# Redesigning a minibinder against ribosomal RNA small subunit methyltransferase G

The target was ribosomal RNA small subunit methyltransferase G from an Acidobacteriota bacterium.

Target sequence: MLAMSAKDTILRLERLAAQSGLQLNGEQAENLRAYLALLARWNSTVNLTSSVDTDSLLKRLIIEPLIAAKVIPGGELSLLDIGSGNGSPAIPIKLFRPNLHLTMVESKTRKSAFLREALRTLDLQDSTVETARWEDLLLRNDLLESMAFVSVRAVSVDSASLNRLQSFLQYEGKMLLFESSGKTKESRSLSPPLVLMETVQLVESLGSRLVVLQKEKVSR

Starting binder sequence: SDDEEEDKERGKYINNRLLDMMFDGDLDEEELEELLGEAREIKDPKTRAKLINTAEKMLAVAAAQ

Predicted starting complex, target first:
């Protein structure tokens, strides 16, 4: 996959984005290519794409985050990304919404080092990495009730975790949950202050969706 | 049909797990063996072959680590 020329990667990204109703300008496409090139150097398993559909990998890593970014208005809004891993969905979202104030939370030292290198190499402003477990960040009063958006792409997020994660959100802030196929059988219960706002289809061939929850101010 | 829709959803789940593991870089041999077993149960022949091939290649890399 990432052994392809830069031109081939950009053309593939532009095609896949167009199939999902997105138009990438040249700067966006080049920044996404640069992110993928950096990822391939730091994580050799993505180079197994000769055995995996390259389009599916790019849809998973890039296109789905870009679709999700459309629910975030332009402007200097804050986003806290939980369990950022090697940077998807956070980095593609930031590349599409460059004015976001991004905080990525990743507990593994090697992954957080990659995230910091990506921020530096891509010259992403107003962005930081917290090398921590998100649960430990609940002790940070400056992070409580302060985020316009919280994003999560995890294997599962149960009701107890949602209740704790919502404490990072300001009122009217939104939680962005990336869900895959195979999670439709288990129903997650929502408690105040979280309410379901909408569900957005991501890439249909991957069976993914974005669940958008909103933190509502409880009337008293 | 309901059987075809269920088969497609299972295939998507397996594919997404393989992609996420490949992206994360931490190949879990036990999970890969489970996904391979699930892939063998996929009814659509093209999907089944693709998933098996991918899972087997990832297993070979995991075993070499």
């Amino acid at each position: 996959m990432l052994a392809m020329s830069a031109k081939d990667t950009i053309l593939r990204l532009e095609r896949l984005a167009a199939q999902s109703g997105l138009q990438l300008n040249g700067e966006q496409a080049e920044n996404l290519r640069a992110y993928l090139a950096l990822l391939a150097r730091w994580n050799s398993t993505v180079n197994l794409t000769s055995s995996v559909d390259t389009d599916s990998l790019l849809k998973r890593l890039i296109i789905e985050p870009l679709i999700a970014a459309k629910v975030i208005p332009g402007g200097e809004l804050s986003l806290l990304d939980i369990g950022s891993g090697n940077g998807s969905p956070a980095i593609p979202i930031k590349l599409f919404r460059p004015n976001l104030h991004l905080t990525m939370v990743e507990s593994k030292t090697r992954k957080s080092a990659f995230l910091r290198e990506a921020l530096r190499t891509l010259d992403l402003q107003d962005s930081t990495v917290e090398t921590a477990r998100w649960e430990d960040l609940l002790l940070r009063n400056d992070l409580l009730e302060s985020m316009a958006f919280v994003s999560v792409r995890a294997v599962s997020v149960d009701s107890a975790s949602l209740n704790r994660l919502q404490s990072f959100l300001q009122y009217e802030g939104k939680m962005l949950l990336f869900e895959s196929s195979g999670k439709t059988k288990e129903s997650r219960s929502l408690s105040p202050p979280l309410v379901l706002m909408e569900t957005v289809q991501l890439v249909e061939s991957l069976g993914s969706r974005l669940v958008v929850l909103q933190k509502e101010k409880v009337s008293r | 049909s309901d059987d075809e829709e269920e088969d497609k959803e299972r295939g998507k789940y397996i594919n997404n797990r393989l992609l996420d593991m490949m992206f994360d870089g931490d190949l879990d041999e036990e999970e890969l063996e489970e996904l391979l077993g699930e892939a063998r149960e996929i009814k659509d022949p093209k999907t089944r072959a693709k998933l098996i091939n991918t899972a087997e290649k990832m297993l070979a890399v995991a075993a070499a680590q």

All structures and binding effects described here were computed, not measured.

## Arg17 to Leu, Leu19 to Asn, Asp24 to Arg

The modelled interface deteriorated sharply with these substitutions, and the variant could not be placed reliably on the target. In the starting binder, Leu19 had rested against target Ser56 and Leu57, while Asp24 formed a salt bridge with target Lys111. Making the first polar and reversing the charge of the second could each have hurt. The starting design remained the parent.

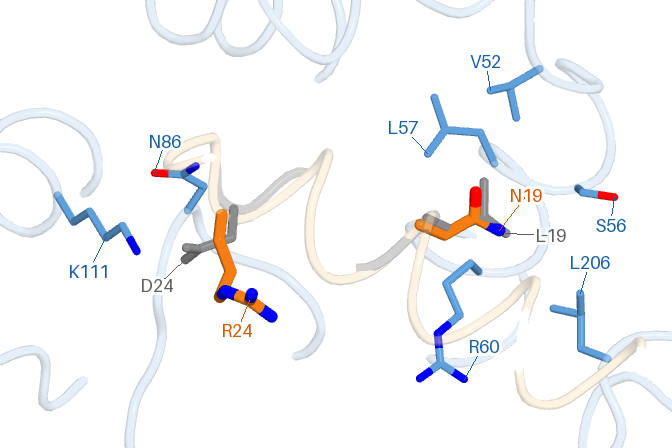
Asp24 to Arg and Leu19 to Asn overlaid on the parent's pose, with old side chains gray, new ones orange and target residues, including Leu57 and Lys111, blue. Throughout, dashed lines are the polar contacts of just the one model drawn; the discussion ignores those that don't recur across predictions.

## Asp3 to Glu, Lys57 to Glu

This pair left the modelled interface essentially unchanged and was not kept. Binder position 3 made no lasting contact either way. Glu57 added hydrogen bonds to target Ser50 and Ser51, where lysine had only leaned on Ser51. Elsewhere, binder Glu38 gained a salt bridge to target Lys183, but binder Val61 lost target Leu48, perhaps offsetting the gains.

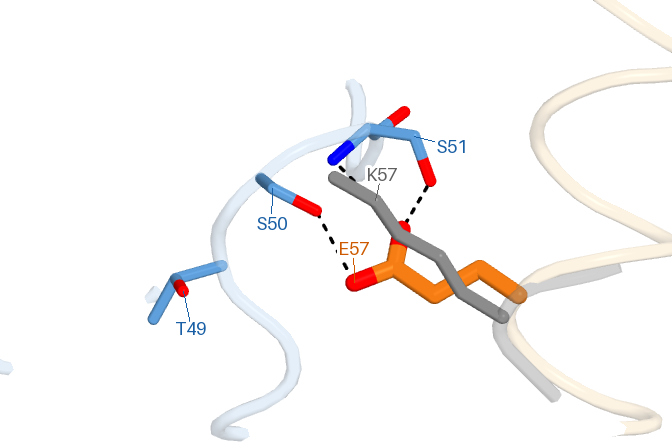
Lys57 to Glu beside target Thr49, Ser50 and Ser51.

## Phe23 to Gly, Gly25 to Asn

The modelled interface improved, making this variant the new parent. Gly23 gave up the ring's packing against target Leu39, Leu61, Asn86 and Ser88, but kept a backbone hydrogen bond to Asn86. Asn25, replacing a glycine that had only grazed the target, settled against its Asn43 and hydrogen-bonded to its Ser44. A smaller residue and a polar neighbour may have fitted this patch more closely, though neither was tested alone.

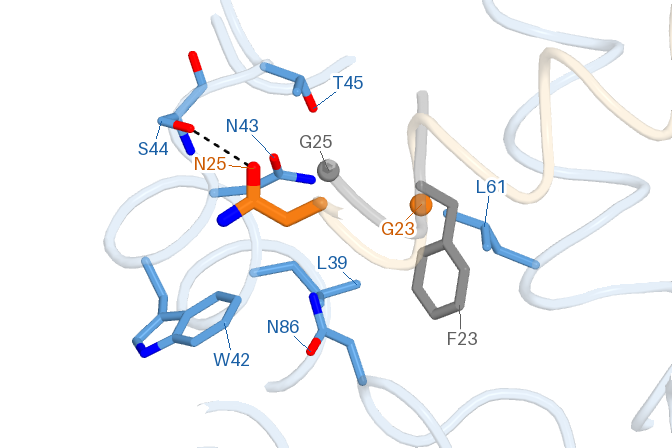
Phe23 to Gly and Gly25 to Asn near target Leu39, Asn43, Ser44 and Asn86.

## Leu19 to Tyr

Tyrosine made the modelled interface deteriorate, so leucine stayed. Both side chains touched target Val52, Ser56, Leu57 and Arg60, but nearby, binder Met22 lost target Leu48 and binder Thr54 lost its hydrogen bond to target Ser51. The bulkier ring may have pushed its neighbours out of position, despite polar contacts gained elsewhere.

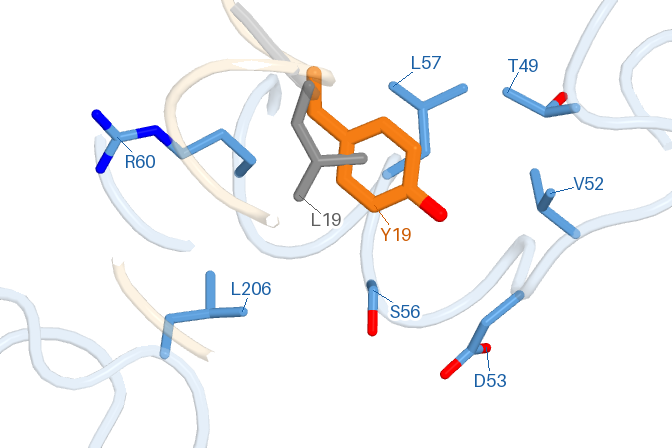
Leu19 to Tyr among target Val52, Ser56, Leu57 and Arg60.

## Glu6 to Pro, Leu27 to Phe

The modelled interface held steady, and the parent was retained. Neither residue at binder position 6 engaged the target consistently. Phe27 lay against target Thr45 as leucine had, suggesting that this loop position could accommodate a larger hydrophobic group without obvious benefit.

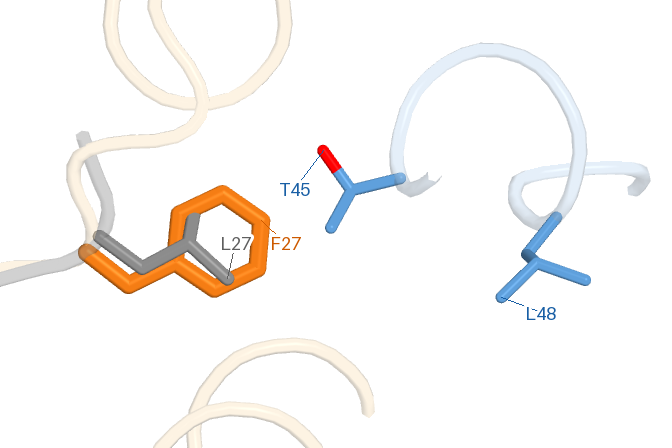
Leu27 to Phe beside target Thr45 and Leu48.

## Glu6 to Asp

Shortening this side chain made little difference to the modelled interface. Asp6 formed a salt bridge with target Lys185, whereas glutamate had no regular partner. Peripheral salt bridges often contribute little because water competes for the charges, which may have applied here. The substitution was not carried forward.

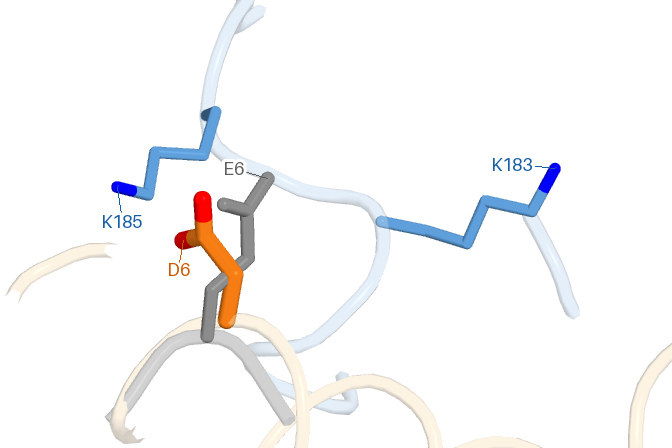
Glu6 to Asp near target Lys183 and Lys185.

## Lys12 to Phe, Asn16 to Ser

With these substitutions, the modelled interface stayed about level, and neither was adopted. Phe12 lost lysine's hydrogen bond to the backbone of target Glu204 but lay along target Leu206 and Gly207. Ser16 kept asparagine's bond to target Ser180 while giving up the target's Arg60 and Leu206. Aromatic packing may have compensated for the missing polar contacts.

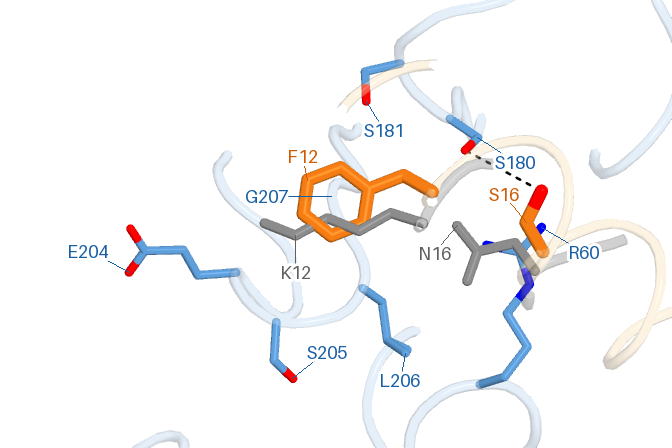
Lys12 to Phe and Asn16 to Ser with target Arg60, Ser180 and Glu204 through Gly207.

## Tyr13 to Phe, Leu27 to Ile, Glu38 to Gln

Together, these changes caused the modelled interface to deteriorate and were dropped. Phe13 pressed more closely on target Gly182 than tyrosine had, Ile27 still met target Thr45, and position 38 remained unengaged. Elsewhere, binder Asn16 lost its hydrogen bond to target Ser180, and binder Leu19 lost target Val52. These indirect shifts may have mattered, but no single substitution could be blamed.

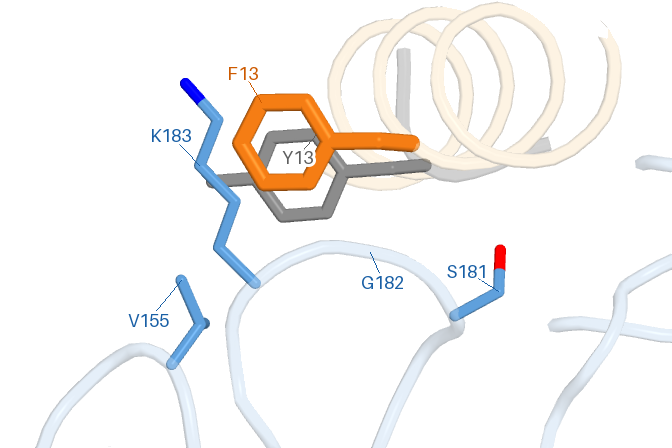
Tyr13 to Phe near target Val155, Gly182 and Lys183.

## Leu19 to Phe, Lys57 to His

A large deterioration of the modelled interface followed, so the parent stood. Phe19 retained leucine's contacts with target Ser56, Leu57 and Arg60 but lost Val52, while His57, like lysine, hardly reached the target. As with tyrosine, an aromatic ring seemed a poor fit at position 19, although the contacts did not explain so large a decline.

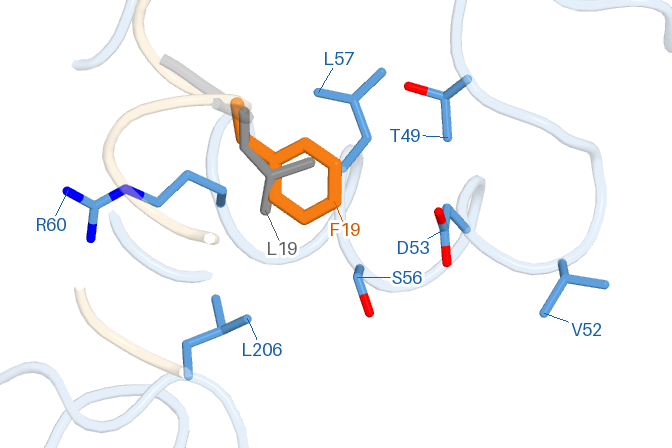
Leu19 to Phe among target Val52, Ser56, Leu57 and Arg60.

## Leu27 to Ala

The modelled interface deteriorated on this substitution alone, and leucine was kept. Alanine no longer reached target Thr45, and binder Met22 also lost its packing against target Leu48. Since phenylalanine had been tolerated, position 27 probably needed enough bulk to reach the target and support its neighbours.

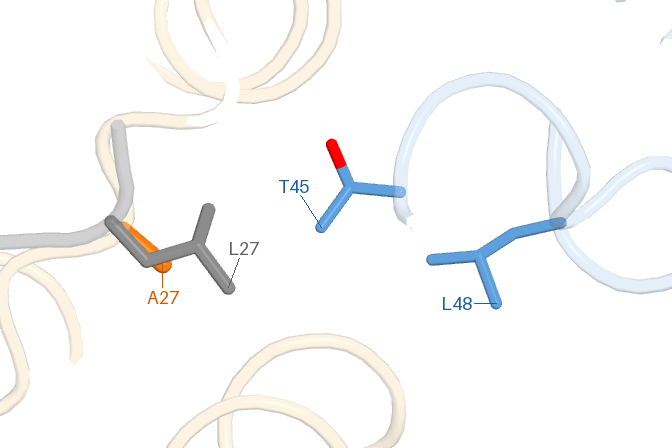
Leu27 to Ala beside target Thr45 and Leu48.

## Met22 to Ile

Isoleucine improved the modelled interface and was carried into the new parent. It preserved methionine's packing against target Leu48 and Val52 and added Leu57, although backbone hydrogen bonds to target Asn43 and Thr45 disappeared. Binder Leu27 also gained contact with target Leu48. The branched, less flexible side chain plausibly nested better in this aliphatic patch.

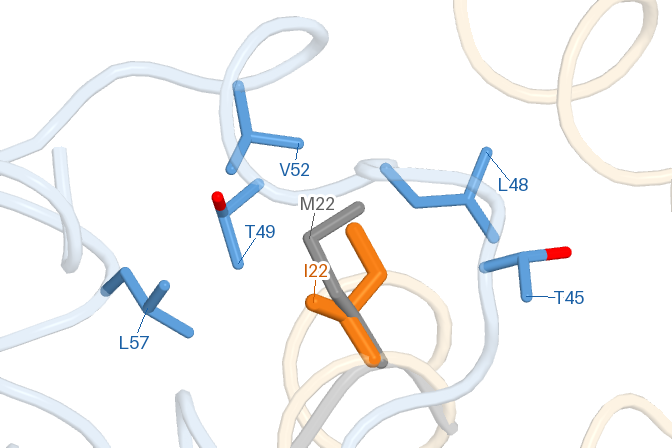
Met22 to Ile among target Leu48, Val52 and Leu57.

## Leu19 to Lys, Asp24 to His, Leu27 to Met

The modelled interface deteriorated severely, leaving no dependable binding arrangement, and the variant was discarded. Lys19 put a charge where leucine had covered target Val52 and Leu57, a likely penalty. The parent's Asp24 had also hydrogen-bonded to target Asn86, and its Leu27 had touched target Leu48, so the damage could have had several sources.

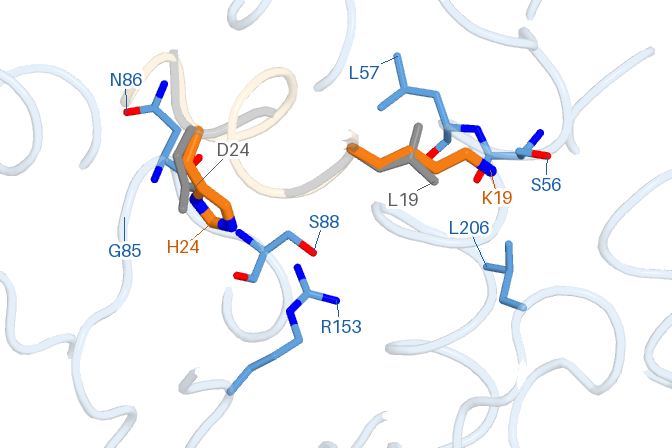
Asp24 to His and Leu19 to Lys overlaid on the parent's pose, near target Ser56, Leu57, Gly85 and Asn86.

## Asn16 to Glu, Asp24 to Leu

This variant's modelled interface deteriorated greatly, with no convincing placement on the target. In the parent, which was retained, Asn16 hydrogen-bonded to target Ser180 and the Leu206 backbone, and Asp24 to the target's Asn86 backbone. Glutamate lacks asparagine's hydrogen-bond donor, and leucine's side chain cannot form such bonds at all, so either could have left polar groups unsatisfied.

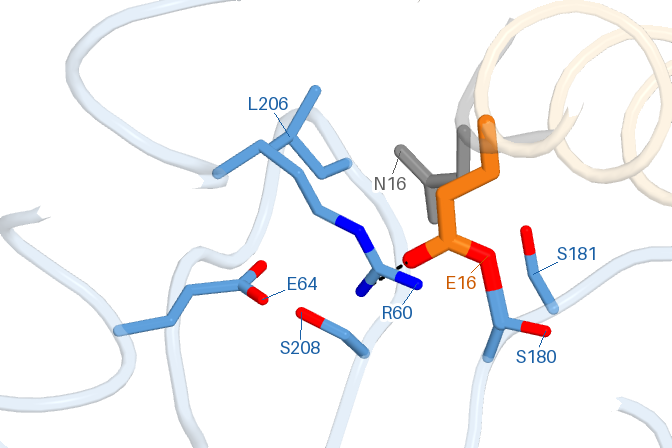
Asn16 to Glu near target Arg60, Ser180 and Leu206.

## Arg10 to Asn, Leu19 to Gln, Asp20 to Asn

Here the modelled interface deteriorated steeply, and the binder adopted a different pose. Gln19 met target Val155 instead of leucine's patch around target Leu57. Asn20 replaced a salt bridge to target Arg60 with hydrogen bonds to that residue and the target's Arg153 backbone, while previously unengaged position 10 reached target Arg133. Losing hydrophobic and charged anchors together may have let the helix relocate. Nothing was kept.

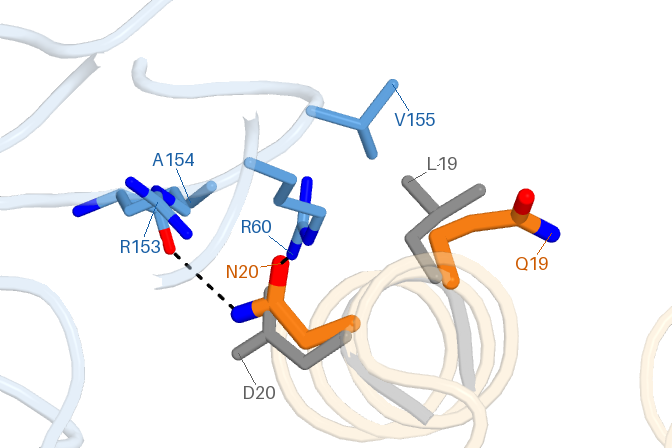
Leu19 to Gln and Asp20 to Asn near target Arg60, Arg153 and Val155, with the parent overlaid on the new pose.

## Lys12 to Gln, Tyr13 to Met, Ile22 to Ala

The modelled interface was about as good as before, and the parent stayed. Gln12 preserved the hydrogen bond to the target's Glu204 backbone and added one to its Ser205, while Met13 touched target Gly182 instead of Lys183. Ala22 lost target Leu57 but still met Leu48 and Val52. Gains such as a salt bridge between binder Asp24 and target Lys111 may have balanced the smaller side chain.

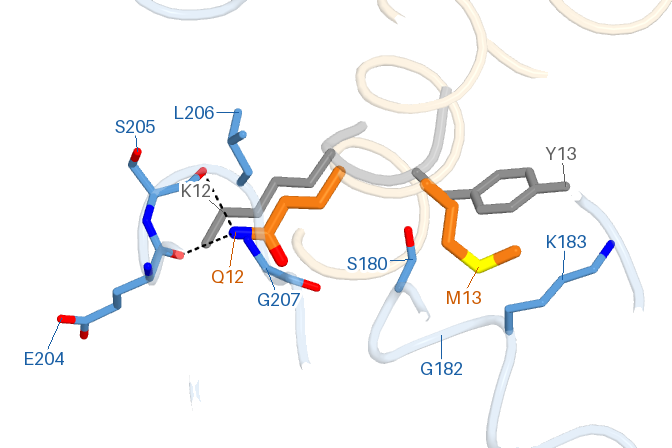
Lys12 to Gln and Tyr13 to Met with target Gly182, Lys183, Glu204 and Ser205.

## Glu9 to Asp, Arg10 to Gln, Lys57 to Glu

This combination improved the modelled interface, and all three substitutions were kept. Asp9 traded a hydrogen bond to target Ser181 for packing, and Gln10 only brushed the target. Where lysine had made little contact, Glu57 lay against target Thr49 and hydrogen-bonded to the side chains and backbones of target Ser50 and Ser51, whose donors suit a carboxylate. Binder Asp20 also gained a salt bridge to target Arg153.

Glu57 was a plausible contributor, but it had brought no net gain alongside Asp3 to Glu, so any benefit may have depended on the surrounding sequence.

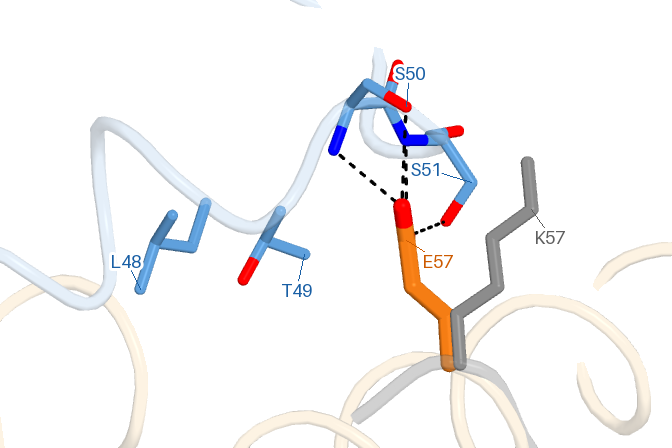
Lys57 to Glu beside target Leu48, Thr49, Ser50 and Ser51.

## The final design

The best design combined Glu9 to Asp, Arg10 to Gln, Met22 to Ile, Phe23 to Gly, Gly25 to Asn and Lys57 to Glu. Its modelled interface was greatly improved over the start and was predicted with confidence.

Final binder sequence: SDDEEEDKDQGKYINNRLLDMIGDNDLDEEELEELLGEAREIKDPKTRAKLINTAEEMLAVAAAQ

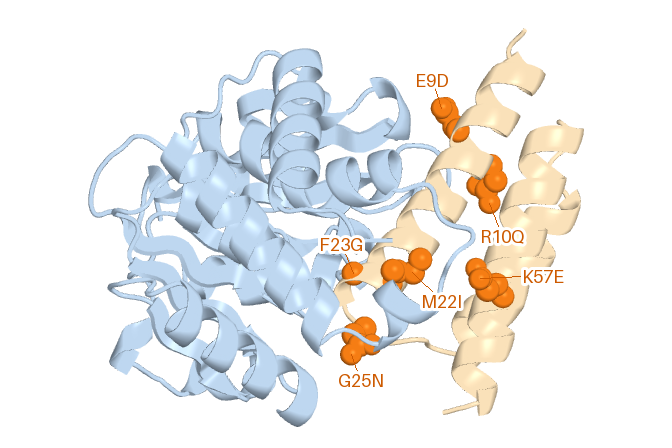
The final complex, with the target pale blue, the binder pale orange and side chains that differ from the start as orange spheres.

## What this target wants from a binder

The predictions favored aliphatic packing from the binder's first helix: leucine at 19 against target Ser56, Leu57 and Arg60, and isoleucine at 22 against target Val52 and Leu57. They also favored glycine at 23 paired with asparagine at 25 beside target Asn43 through Thr45, and a sizeable hydrophobic residue at 27.

Polar contacts surrounded this core. Binder Asp20 paired with target Arg60 and Arg153, and binder Asp26 with target Lys108 and Lys111. The binder's Asn16, Asp24 and Glu57 hydrogen-bonded to target Ser180, Asn86 and the Ser50–Ser51 loop, respectively. Binder positions 6 and 12 appeared more permissive.

The predictions argued against aromatic, polar or charged replacements for Leu19, and against trimming Leu27 to alanine. Keeping Asp20 and Asp24 also looked prudent, although they were only ever replaced alongside other substitutions.